Scientist: How does a binder grip a helical surface that mixes exposed aromatic and aliphatic side chains with polar groups? The target is a ferritin-like domain-containing protein from Bacillota, and the starting design is a 73-residue minibinder.

Target: MTDSTRAALEGFSEVWARVRGEGGAAEGSGSELEVLREFIADESCAAAFYEASARRFGRFSSRLRAIACEERRHLRALQAEHFLLTGEICLPPASCPLPCGGLRILRTAWLDERSAAEAYLKAADTASSASLAAVYRCNAADEERHSEILREIILCAL

Starting binder: MSEKEELRTMVYQASAAAEYLLENGRLSEEQQREYREIQAYVDKIDDDDDGDEDDLDKLLKRIIRFIYWVYNQ

Structure prediction before any mutation:
């Protein structure tokens, strides 16, 4: 990123707080922002996991890549909400550790999808804005559908 | 994550704020025209025709300066 672009971003969050209405009425709490950043990191690593899994498990490649695509859409929506709340760029982690092993890693992913759906619904119940709550509920519905797809893959591979 | 991928995601984040201003602000005709040009470039990213890092950097800067322009009106 060039110095002139970095300079344009410098102090932007303070300006954005004023833009969102008279001193940042929709800033969200520190704990809400922490949870949002955790979702962003989790979605980024889920996308990497499903993309790698699509390459490893060719029989299920199309379905796993479709899930990876949806996880990237979740990430983009969450990052948009973060920027709307803070005026700050949120980047996902530079790398994600990927599990080793055979198809059993998809059983863990299935449990993780169910846990993520519950976490999204809980976060939606306390979200500071209707927009953020809607993103959380939409992502929760997608995570439930992903768990159903993974269950089908696991049963098919038995 | 590559520097190009980081700039792409920054463009998406900043474009969300520009869209917020379109939906909730009072943009002049000139500002609406600028937004449409910005959005045309953002749409090219979705088509994977986003140019190089310099093009993404320029687009990011353009979006941020657009938001400052609308705010200072």
């Amino acid at each position: 990123m060039t110095d002139s672009t970095r300079a344009a971003l410098e102090g932007f969050s303070e300006v954005w707080a004023r833009v969102r209405g008279e001193g940042g009425a929709a800033e969200g709490s520190g704990s809400e922002l922490e949870v949002l950043r955790e979702f962003i990191a989790d979605e980024s690593c889920a996308a990497a996991f499903y993309e790698a899994s699509a390459r490893r498990f060719g029989r299920f490649s199309s379905r796993l890549r479709a899930i990876a695509c949806e996880e990237r859409r979740h990430l983009r929506a969450l990052q948009a909400e973060h920027f709307l709340l803070t005026g700050e760029i949120c980047l996902p982690p530079a790398s994600c550790p990927l599990p080793c092993g055979g198809l059993r890693i998809l059983r863990t992913a299935w449990l993780d999808e169910r846990s993520a759906a519950e976490a999204y619904l809980k976060a939606a119940d306390t979200a500071s804005s209707a927009s953020l709550a809607a993103v959380y509920r939409c992502n929760a519905a997608d995570e439930e559908r992903h768990s159903e797809i993974l269950r089908e893959i696991i049963l098919c591979a038995l | 994550m590559s520097e190009k991928e980081e700039l792409r995601t920054m463009v998406y984040q900043a474009s969300a704020a520009a869209e917020y201003l379109l939906e909730n602000g009072r943009l002049s005709e000139e500002q609406q025209r600028e937004y449409r040009e910005i959005q045309a470039y953002v749409d090219k990213i979705d088509d994977d025709d986003d140019g190089d890092e310099d093009d993404l950097d320029k687009l990011l800067k353009r979006i941020i300066r657009f938001i400052y322009w609308v705010y200072n009106q």

Colleague: It must cover the greasy patches while leaving polar groups with partners or water. Every structure and binding effect here is a computed prediction, with nothing measured. Each round tests a binder mutation against the reference, the best design so far.

Scientist: Judge the D57E variant: does binding drop?

Colleague: Yes, it is predicted to drop sharply. The binder's Asp57, in helix 3, hydrogen-bonds to the target's Thr2 and Thr5, including the Thr2 backbone. Glutamate gives no reliable pose. It keeps the charge, so its extra methylene probably spoils the geometry.

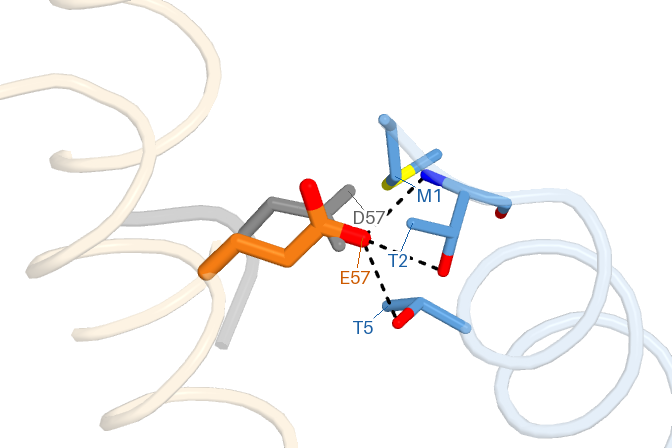
D57E near target Met1, Thr2 and Thr5, with the old side chain gray, the new one orange and target residues blue. The close-ups each come from a single predicted structure, whose polar contacts are dashed; the text goes by what most predictions agree on, which may be fewer bonds.

Scientist: Does K61L help or hurt?

Colleague: It helps predicted binding and becomes the reference. Leucine in helix 3 gives up lysine's hydrogen bond to target Ser4 but still rests against Ser4 and Thr5, perhaps covering them at less cost than a flexible, charged chain. Binder Tyr20 also gains contact with target Arg20.

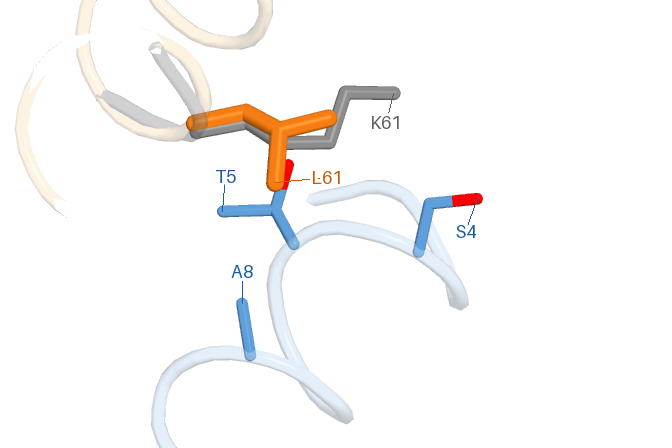
K61L beside target Ser4, Thr5 and Ala8.

Scientist: Does L21Q impair binding?

Colleague: No, predicted binding is about the same, and we keep leucine. Leu21 in helix 1 leans on target Trp16, whereas glutamine only grazes Trp16 and Val19. That contact seems to contribute little.

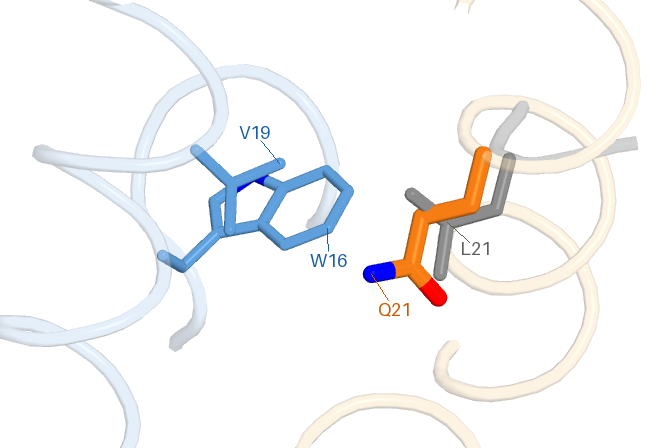
L21Q beside target Trp16 and Val19.

Scientist: Can I order M10W without worrying about losing binding?

Colleague: No, binding is predicted to drop. In helix 1, Met10 lies against target Ile89 and Leu91. Tryptophan keeps Ile89 but trades Leu91 for Leu9. Binder Thr9 picks up Ile89, while binder Leu61 loses target Thr5, suggesting that the rigid ring shifts the fit.

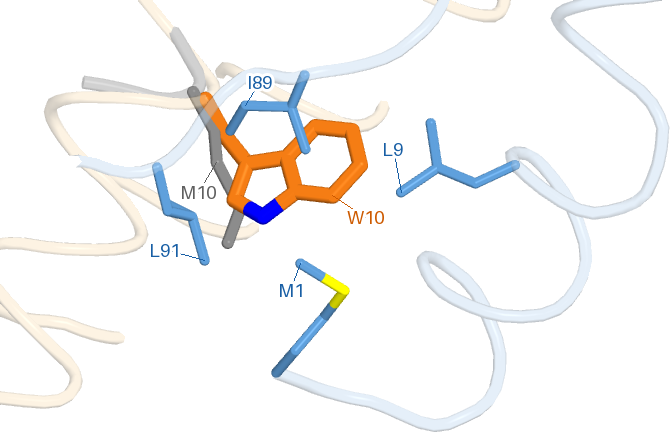
M10W among target Met1, Leu9, Ile89 and Leu91.

Scientist: State how A16I alters the interaction.

Colleague: The predicted interaction is greatly diminished. Ala16 in helix 1 sits against target Ala80, and with isoleucine the complex has no dependable model. Facing alanines let helices approach closely, so a branched side chain probably lacks room.

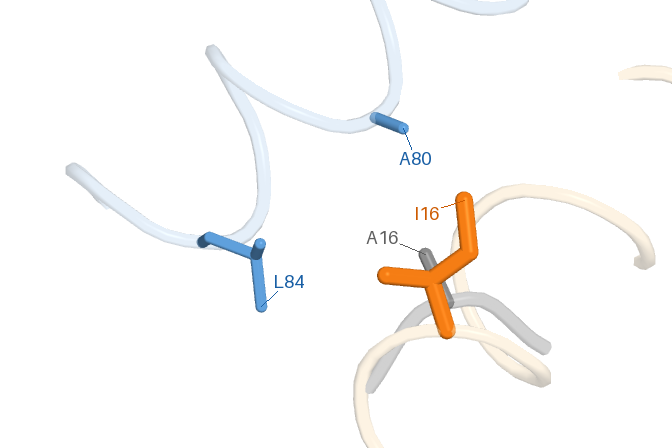
A16I beside target Ala80 and Leu84.

Scientist: Judge Y68M: does binding drop?

Colleague: Yes, steeply, in the prediction. Tyr68 in helix 3 hydrogen-bonds to the backbone of target Ala8 and contacts Phe12 and Val15. Methionine retains only Val15. A new contact between binder Asp57 and target Met1 apparently cannot replace what the ring and hydroxyl supply.

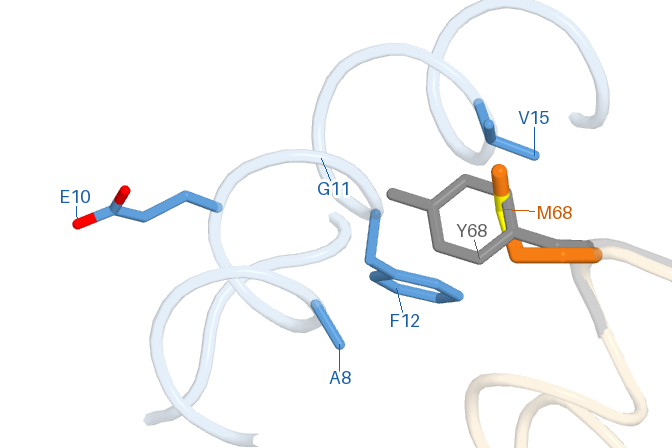
Y68M near target Ala8, Phe12 and Val15.

Scientist: Does Q13Y help or hurt?

Colleague: It hurts predicted binding badly. From helix 1, Gln13 nestles among target Gln79, Phe83 and Ile89 and hydrogen-bonds to the Cys90 backbone. Tyrosine yields no credible pose, plausibly because its ring neither fits that space nor reproduces the amide's bond.

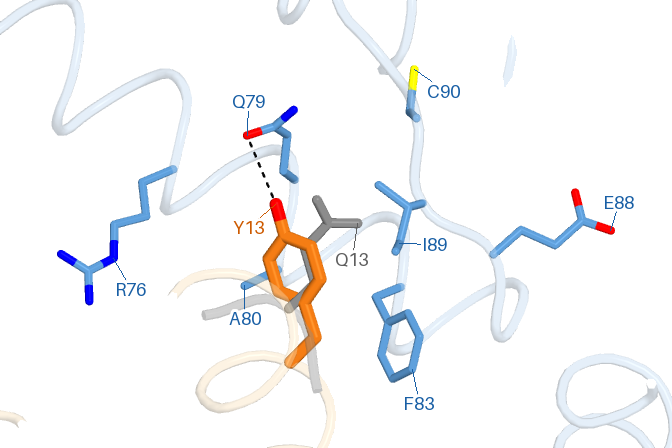
Q13Y among target Gln79, Phe83, Ile89 and Cys90.

Scientist: Does T9S impair binding?

Colleague: No, it improves predicted binding and joins K61L in the reference. Thr9 in helix 1 hydrogen-bonds to target Gln79 in the starting design, but by this round only brushes Gln79 and Leu91. Serine restores the bond, perhaps because its hydroxyl turns more freely without the methyl. The gain comes despite binder Met10 losing target Leu91.

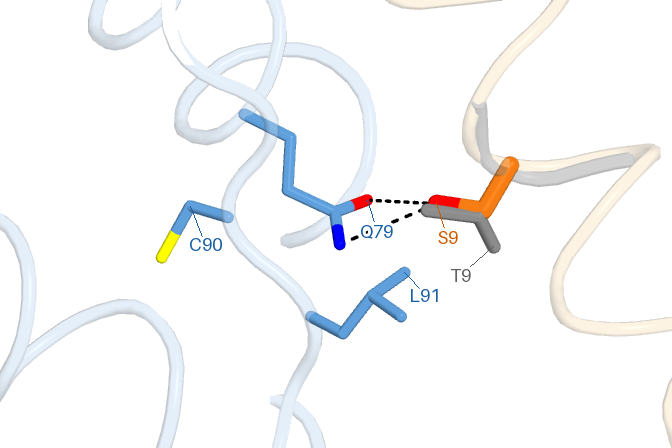
T9S beside target Gln79, Cys90 and Leu91.

Scientist: Can I order I64Y without risking binding?

Colleague: Yes, predicted binding improves, so it is carried forward too. Tyrosine in helix 3 keeps isoleucine's contacts with target Ala8, Leu9 and Phe12 and also reaches Phe83, likely filling spare room between the target's helices. Binder Tyr68 gains packing against target Ala8, and binder Met10 against target Met1, though binder Glu3 loses a hydrogen bond to that methionine's backbone.

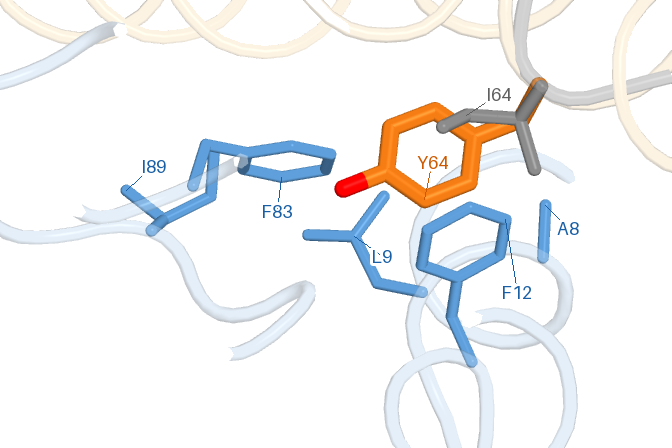
I64Y among target Ala8, Leu9, Phe12, Phe83 and Ile89.

Scientist: State how K44A alters the interaction.

Colleague: The predicted interaction is essentially unaltered, and the reference stands. Neither residue at this helix 2 position makes lasting contact with the target. The salt bridge from binder Asp46 to target Arg76 disappears, which suggests it is dispensable on its own.

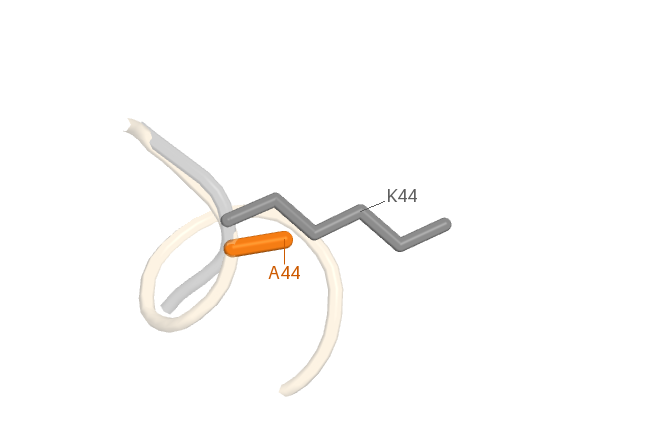
K44A, with no target residue close enough to draw.

Scientist: Judge L60Y: does binding drop?

Colleague: Yes, the predicted loss is large. Leu60 in helix 3 rests on target Thr5, and the tyrosine variant cannot be placed with confidence. The longer, rigid side chain may crowd this end of the interface.

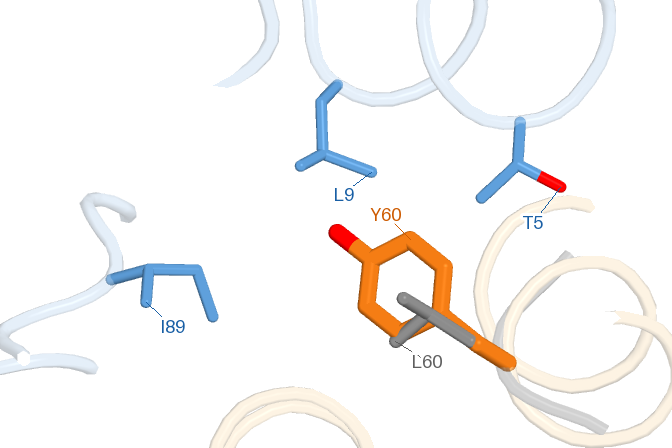
L60Y, with the variant laid onto the earlier design's pose, near target Thr5, Leu9 and Ile89.

Scientist: Does A17W help or hurt?

Colleague: It hurts severely in the prediction. Ala17 in helix 1 tucks against target Trp16 and Phe83, and tryptophan leaves no trustworthy pose. The target's own rings probably fill that space already.

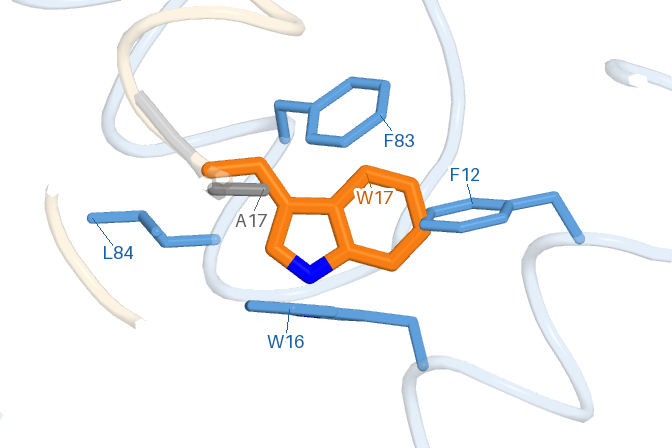
A17W, with the variant laid onto the earlier design's pose, near target Phe12, Trp16, Phe83 and Leu84.

Scientist: Does N72D impair binding?

Colleague: No, predicted binding is left about intact, and the reference keeps asparagine. Neither side chain engages the target consistently from the end of helix 3, which may be why the added charge matters little.

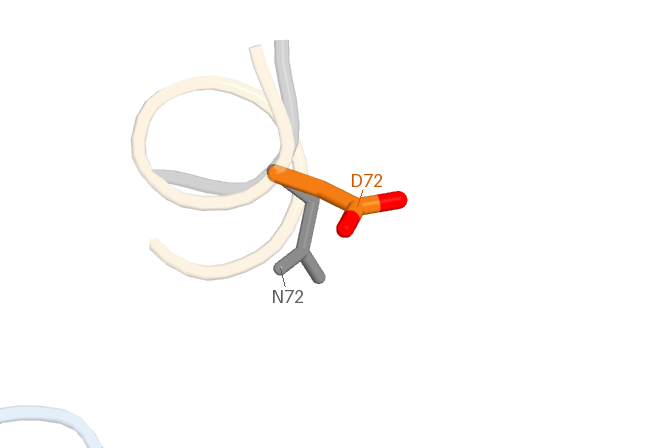
N72D, with no target residue near enough to show.

Scientist: Can I order Y12R and expect to keep binding?

Colleague: No, binding is predicted to fall sharply. Tyr12 in helix 1 lies against target Arg76, but arginine finds no stable partner, possibly because like charges repel. Binder Asp46 loses its bridge to Arg76, and binder Tyr20 and Asp57 lose packing against target Arg20 and Met1, respectively.

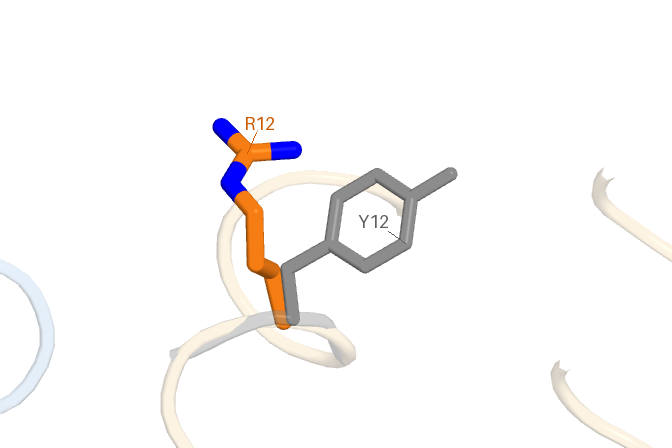
Y12R, with the old binder laid onto the new pose and no target residue close enough to draw.

Scientist: State how Y12Q alters the interaction.

Colleague: It too greatly diminishes the predicted interaction. Neutral glutamine still touches target Arg76, so repulsion cannot explain both results. Binder Asp46 again loses its bridge, but K44A tolerates that. The likelier common cause is the missing aromatic ring, whose flat face suits an arginine side chain.

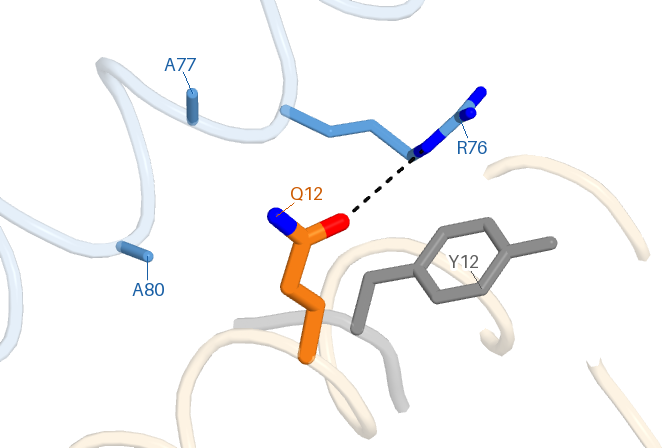
Y12Q beside target Arg76, Ala77 and Ala80.

Scientist: Judge E6N: does binding drop?

Colleague: No, it is predicted to hold roughly steady, so glutamate stays. Both residues touch target Leu91 from helix 1, a contact that apparently needs no charge.

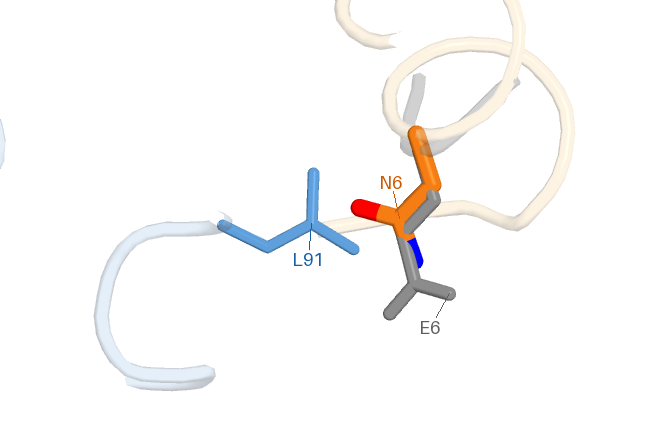
E6N beside target Leu91.

Scientist: Which design is best overall?

Colleague: The one carrying T9S/K61L/I64Y. It has a confidently modelled interface and is predicted to bind far better than the start.

Final binder: MSEKEELRSMVYQASAAAEYLLENGRLSEEQQREYREIQAYVDKIDDDDDGDEDDLDKLLLRIYRFIYWVYNQ

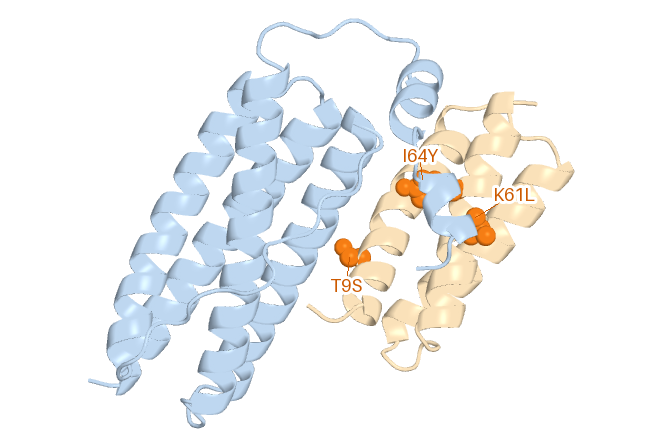
The whole final complex, with the target pale blue, the binder pale orange and side chains that differ from the start as orange spheres.

Scientist: What does this target want from a binder?

Colleague: The predictions favor binder helices 1 and 3 covering the hydrophobic patch around target Phe12, Trp16 and Phe83. On the binder, they favor tyrosine at 64 to span Phe12 and Phe83, at 68 to combine packing with a backbone hydrogen bond, and at 12 to meet Arg76. Leucine suits 60 and 61, near target Thr5, and flexible methionine suits 10.

Polar contacts appear to need the right size and shape: binder Asp57 for target Thr2 and Thr5, binder Gln13 for the target's Cys90 backbone, and binder Ser9 for target Gln79. Binder positions 6, 21, 44 and 72 tolerate the substitutions tried, with no predicted gain.

The models argue against enlarging the binder's Ala16 or Ala17, lengthening Asp57, putting large rings at 10, 13 or 60, and removing the rings at 12 or 68.